Dynein light chain poses a problem in pairing and packing: its exposed strands offer backbone hydrogen bonds, while the side chains around them mix hydrocarbon with charge. A minibinder, here of 92 residues, has to accommodate both. All structures and binding outcomes that follow are computed predictions, and none has been measured.

The target, from the Chlorella clade, is: MAKYPLVAASDCSVDVKQDVVDVCVTACERHGADVEKCTQTIKEALDKRWGGPWHVVVGRAFAFEITHECKHFLHIFVGGTTGVLVWKL

The starting binder is: GEVEVEVEVEVEDGRRYLVITIEYRTADGRRFRLRLRFEVDPDDLPRFLEELEAGRANHIQLNPSPKGEPKLYIYFDIEASRRKVDEFARRR

Computed backbone of the complex, before any changes:
Amino acid sequence: MAKYPLVAASDCSVDVKQDVVDVCVTACERHGADVEKCTQTIKEALDKRWGGPWHVVVGRAFAFEITHECKHFLHIFVGGTTGVLVWKL
Amino acid sequence: GEVEVEVEVEVEDGRRYLVITIEYRTADGRRFRLRLRFEVDPDDLPRFLEELEAGRANHIQLNPSPKGEPKLYIYFDIEASRRKVDEFARRR
């Protein structure tokens, strides 16, 4: 139960990173196992707060290789098993 | 610029993986690439491919199970990304 978020990789500035982490964690806590709503909530929040387009992947197991806008990439694990990948491009 | 979407199935250790590659190419030849790899139920492939090919892929829900354990959900906007990549390339 006491699992904390773990940022696995990011090139975000401090301000962007803190906000993106908060958005991801809040959405996952709010929506729980409803991955679709979690993803939509993250996408909408990031587009609104930092401009778009942001892309969001939420799931338990995936690998990725992406091109992204500099300083706008973050990969985080929430609750130990939920992977969240966000980037702007 | 051009947008290309390719989907491949890889098999490793008896497990099937869907590999989605989206590539944006600028007029000056630079390439921007997204590649996702995730395990899939082969029965979902036709539906997934149809959504991608139709250009409706603002979000994709993979393998909803009777127990509600989806493996992956994706939200992206291919057209908006293409416009952004083209804009980025023009600044150079």

Binder strand 3 pairs with target A63, E65 and T67, strand 5 pairs with target V56 and V58, and helix 2 lies against target P53 and L89. Residues belong to the binder unless marked as the target's. Each step mutates the template, the best design so far, and is judged against it.

Step 1 makes F32Y and L34R in strand 3, where F32 rests on target T67 and L34 on target I66 and W87. The predicted grip loosens. No reliable pose emerges, so contacts offer no explanation, though burying arginine's charge against nonpolar groups would be costly.

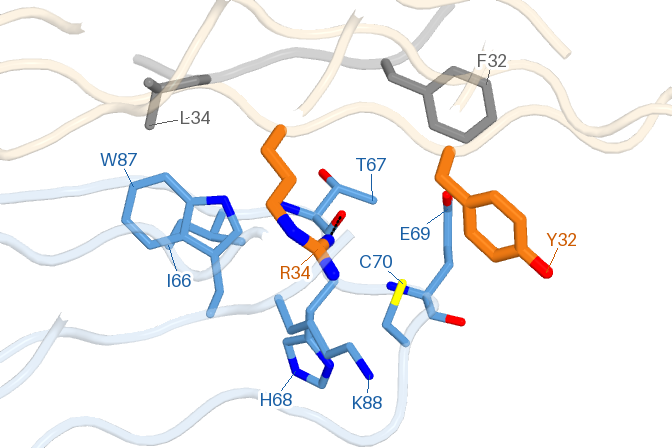
L34R and F32Y near target I66, T67 and W87, with old side chains gray, new ones orange and target residues blue. Each close-up shows one of several predicted models, with close polar atoms joined by dashes; the text follows the consensus of the predictions, so the two can differ.

Step 2 combines L34A, at that same patch, with Q61L in strand 4, where glutamine grazes target E36. We'd expect binding on par with the template's. A34 keeps only target W87, L61 remains peripheral, and D77 gains a salt bridge to target K43. Leucine's bulk seems dispensable at 34.

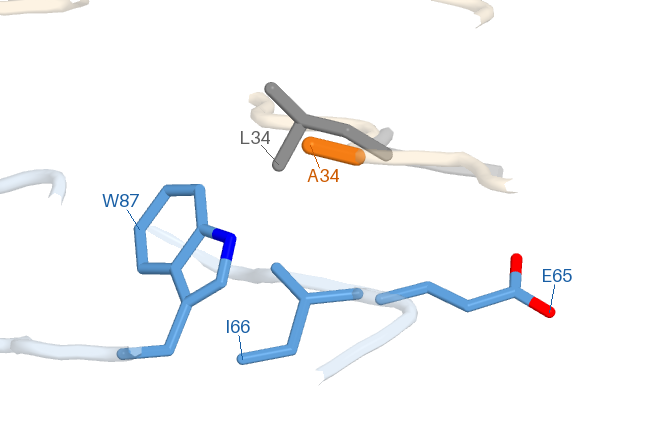
L34A beside target E65, I66 and W87.

Step 3 pairs L34S, again beside target I66 and W87, with P70L, replacing a loop proline that lies on target V35. The modelled interaction gains greatly in strength, and this becomes the template. S34 contacts target I66 and hydrogen-bonds to the target T67 backbone, while R33 loses its backbone pairing there. L70 only skims target R60, F88 reaches target T67, and D77 bridges to target K43. A small hydroxyl plausibly suits this strand edge, but P70L may share the credit.

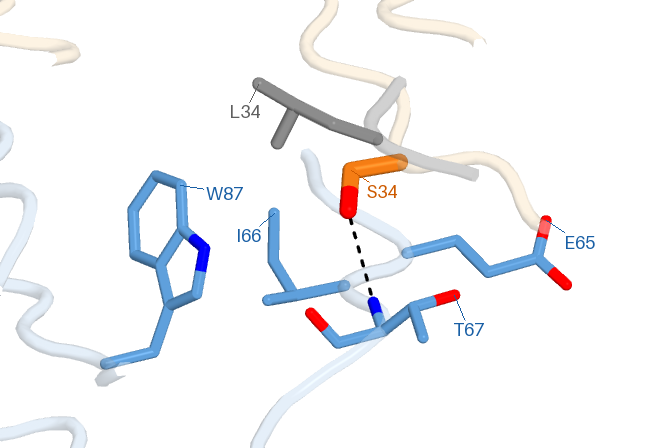
L34S with target E65, I66, T67 and W87.

Step 4 introduces Q61H, K71M and F88Y. Q61 brushes target E36 and Q40, loop residue K71 brushes target G59 and R60, and F88 in helix 2 covers target T67, H68, E69 and L89. Our model estimates sharply diminished binding. M71 gains target V35 and a backbone bond to target R60, but H61 and Y88 disengage and R91 loses its salt bridge to target E69. The losses around helix 2 probably outweigh the gains.

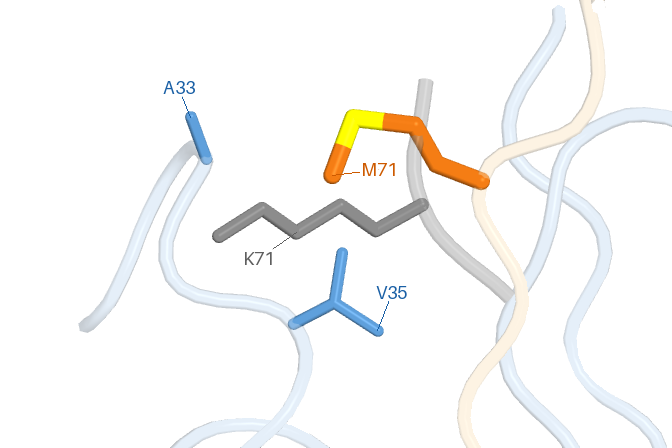
K71M near target A33 and V35.

Step 5 makes N58V, in a loop off the interface, and Y75L in strand 5, where tyrosine lies against target Q40 and K43. The variant loses predicted affinity. L75 keeps the same partners and V58 finds none, leaving the loss unexplained.

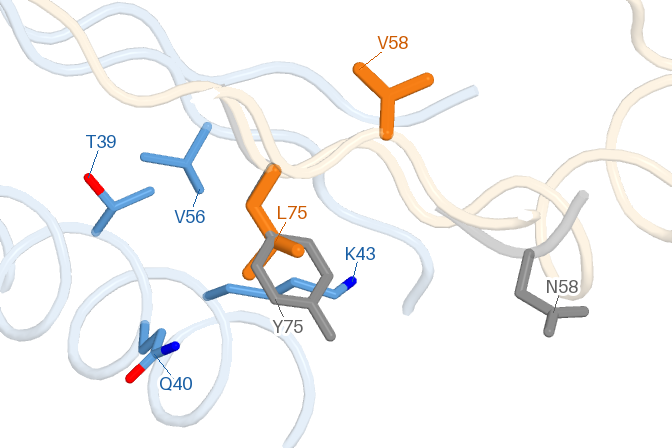
Y75L and N58V, shown with target T39, Q40, K43 and V56.

Step 6 brings Y24N, R35K and K71R. Y24 in strand 2 contacts target L89, R35 pairs by backbone with target E65, and K71 skims target G59 and R60. The computed grip loosens. K35 preserves the pairing and R71 stays marginal, but N24 nearly leaves target L89 and F88 loses target T67, H68 and E69. Asparagine may be too small and polar to support this corner.

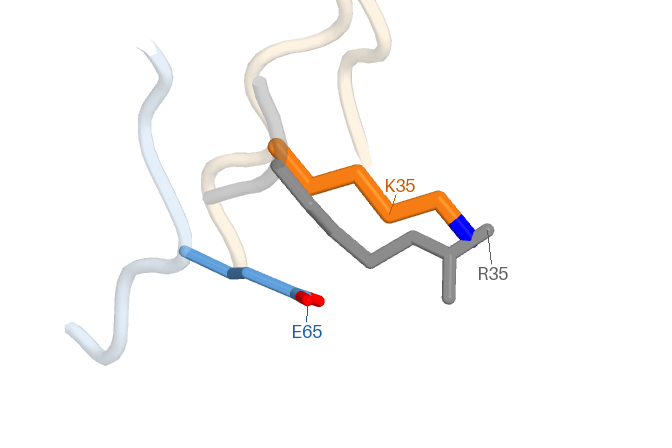
R35K opposite target E65.

Step 7 tests F32L, R35L and F88H, whose original residues meet target T67, target E65 and the target T67–E69 loop with L89, respectively. We'd expect weaker binding than the template's. Both leucines retain their partners, whereas H88 disengages and the R91 salt bridge disappears. The more polar ring at 88 is a likely contributor.

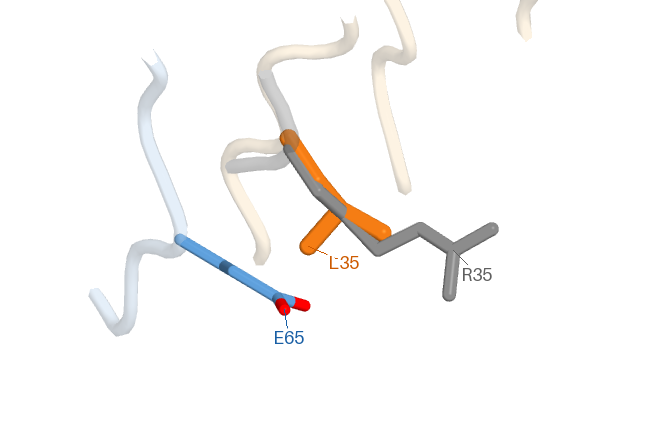
R35L opposite target E65.

Step 8 makes F48L in helix 1, away from the target, and S81A in helix 2, where serine hydrogen-bonds to target H55 and the target L89 backbone. The predicted interaction strengthens, and both mutations enter the template. A81 just brushes target L89, L48 stays clear, L72 gains target G59, and D77 loses its salt bridge. Contacts hardly explain the gain, though alanine may help by stabilizing the helix.

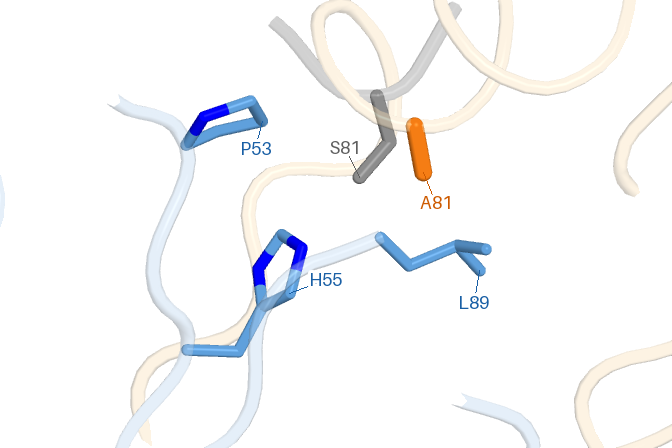
S81A among target P53, H55 and L89.

Step 9 combines L36V in strand 3, where leucine sits on target V57 and F64, with L72F in strand 5, where leucine meets target G59 and F62. Our model estimates diminished binding. F72 adds target V57 and A61, but V36 trades both its partners for target F62. Valine may be too short to fill leucine's place.

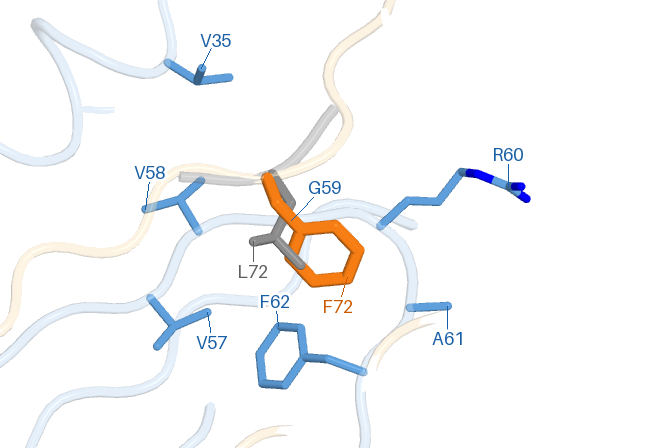
L72F beside target V57, G59, A61 and F62.

Step 10 makes I74F and F76L in strand 5; I74 contacts target V57, and F76 target H55 and W87. The variant is predicted to lose affinity. F74 finds no additional partner, and L76 loses target H55, suggesting that a ring at 76 better spans the two target aromatics.

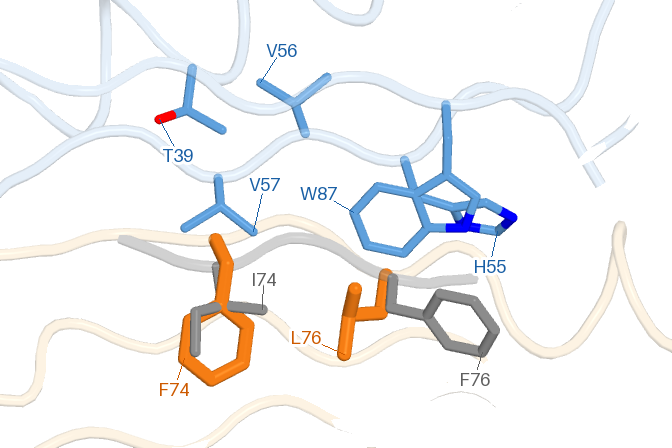
F76L and I74F with target H55, V57 and W87.

Step 11 introduces F38A and F88Y. F38 in strand 3 lies on target F62, and F88 now on target E69 and L89. The modelled grip loosens. Y88 keeps its partners, but A38 scarcely reaches target A61 and F62, so lost aromatic packing is a plausible cause.

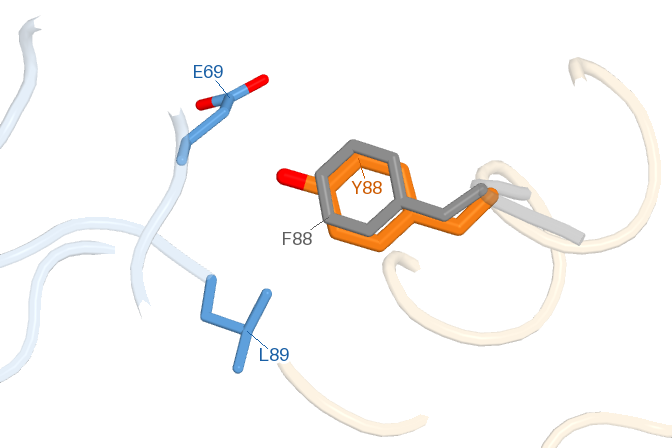
F88Y beside target E69 and L89.

Step 12 makes L18F, off the interface in strand 2, and A81I, where alanine grazes target L89. We'd expect far weaker binding. I81 presses on target H55, while L72 loses target G59, F76 loses target W87, and D77 loses a backbone hydrogen bond to target H55. The branched side chain may wedge the surfaces apart, though F18 could also disturb the fold.

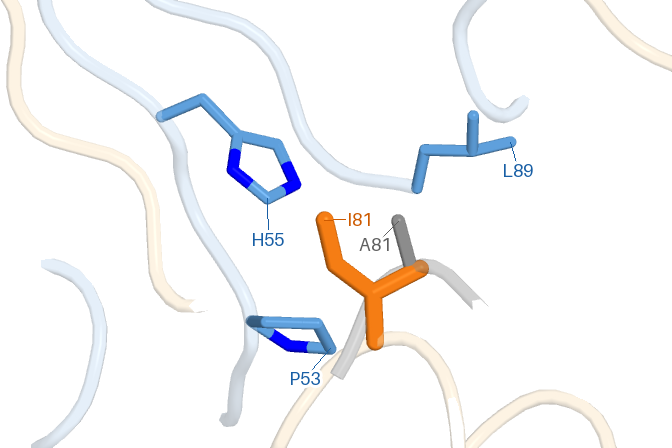
A81I among target P53, H55 and L89.

Step 13 combines A27K and R92Q, at loop positions without steady target contact, with Y73F in strand 5, where tyrosine covers target V35, E36 and T39. The computed interaction gains strength, giving a new template. F73 keeps those partners and its backbone bond to target V58, and the loop residues stay clear. Shedding a hydroxyl could ease burial against this target helix, but the contacts show no cause.

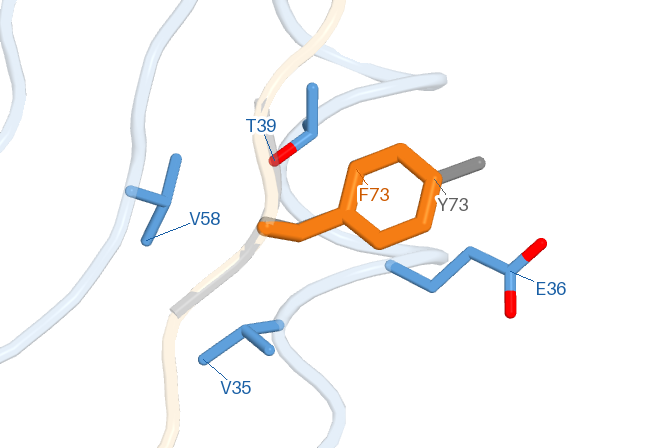
Y73F with target V35, E36, T39 and V58.

Step 14 makes F32Y, E53K and L72F. F32 rests on target T67, E53 in helix 1 is off the interface, and L72 now meets target V57 and F62. Our model estimates boosted binding, and all three mutations carry forward. Y32 keeps target T67, K53 stays clear, and F72 only grazes target V35, V58 and G59. F38 gains target V57, perhaps through repacking, while K84 loses target P53. That F32Y and L72F are tolerated here casts suspicion on their earlier companions, L34R and L36V.

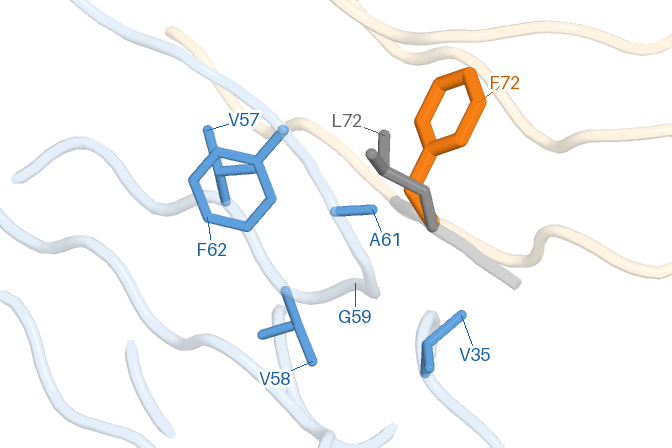
L72F near target V35, V57, V58 and G59.

Step 15 brings Y32F, S34F and K53F. Y32 contacts target T67, S34 meets target I66 and hydrogen-bonds to target T67, and K53 touches no target residue steadily. Predicted affinity falls steeply. F32 adds target L89 and F34 reaches target V57, I66 and W87, but serine's hydrogen bond is gone, Y24 and F38 each lose a partner, and N63 loses its hydrogen bond to target E36. Bulk at 34 probably displaces useful packing.

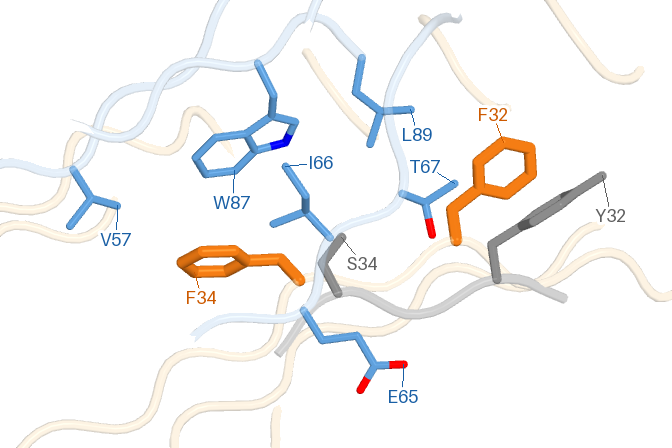
S34F and Y32F with target V57, I66, T67, W87 and L89.

Step 16 tests L36V, F72H and F76K. L36 sits on target V57 and F64, F72 at the interface's fringe, and F76 on target H55 and W87. The predicted grip loosens drastically. With no trustworthy pose, we can only infer that shrinking L36 and putting charge at 76 undermine the hydrophobic core.

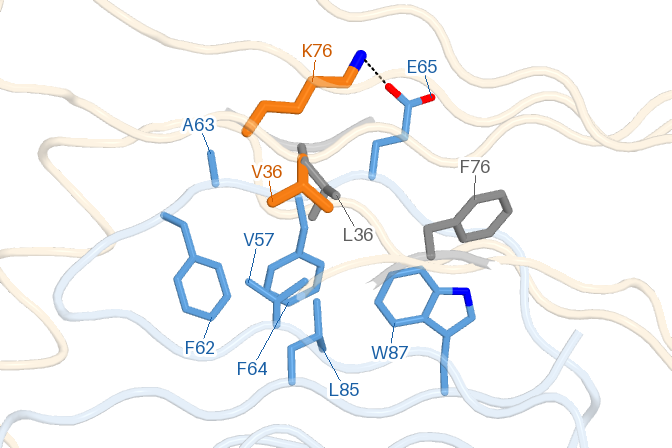
L36V and F76K near target V57, F64 and W87.

Step 17 makes S34A, F73V and Y75F, at residues facing target I66 and T67, target V35, E36 and T39, and target K43, respectively. We'd expect much weaker binding. A34 gives up the hydrogen bond, F88 loses the target T67–E69 loop, V73 keeps its partners, and F75 adds target Q40. Alanine matched leucine in step 2, so serine's hydroxyl may matter, as may valine's smaller surface.

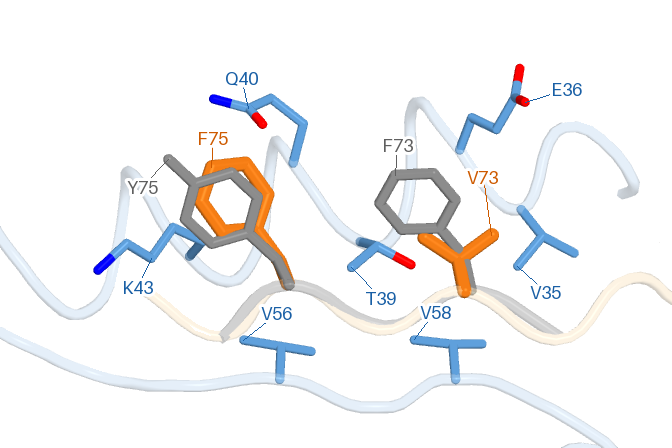
F73V and Y75F with target V35, E36, T39, Q40 and K43.

Step 18 pairs A80W and F88Y in helix 2, where A80 touches target P53 and F88 covers target T67–E69 and L89. The modelled interaction loses a great deal of strength. W80 stays on target P53, while Y88 shifts toward it and hydrogen-bonds to the target G52 backbone. F76 loses target W87 and K84 loses target L89, suggesting that the added bulk dislodges the helix.

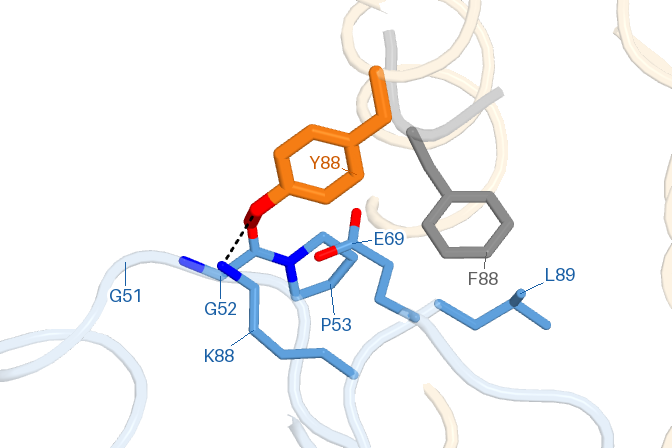
F88Y near target G52, P53, E69, K88 and L89, with the old binder laid onto the new pose.

The best design comes from step 14 and is predicted to bind far better than the start, with a confidently modelled interface. It carries A27K, F32Y, L34S, F48L, E53K, P70L, L72F, Y73F, S81A and R92Q.

Its sequence is: GEVEVEVEVEVEDGRRYLVITIEYRTKDGRRYRSRLRFEVDPDDLPRLLEELKAGRANHIQLNPSPKGELKFFIYFDIEAARRKVDEFARRQ

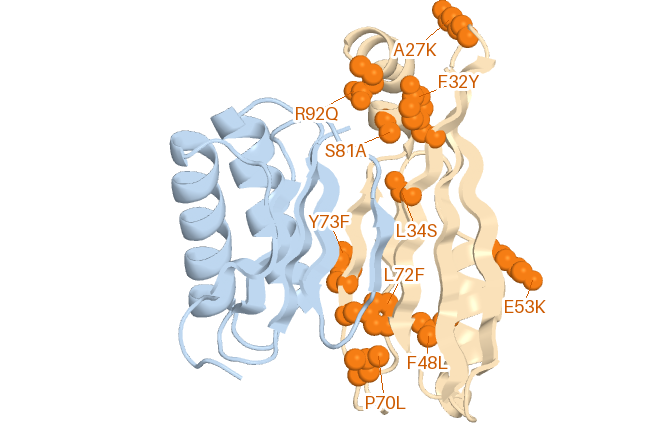
The final complex, with the target pale blue, the binder pale orange and side chains that differ from the start as orange spheres.

The predictions favor a binder that pairs strands 3 and 5 with the target's backbone and supports them with hydrophobic side chains: leucine at 36 on target V57 and F64, and phenylalanine at 38 on target F62, at 73 against the target helix, and at 76 on target H55 and W87. They also favor aromatic rings at 24 and 75, phenylalanine at 88 near target L89, serine at 34 by the target T67 backbone, and alanine at 80 and 81. They disfavor charge or a large ring at 34, bulk at 80 or 81, more polar rings at 88, and shrinking or charging the hydrophobic core. Because every step changes several residues, these preferences remain inferences.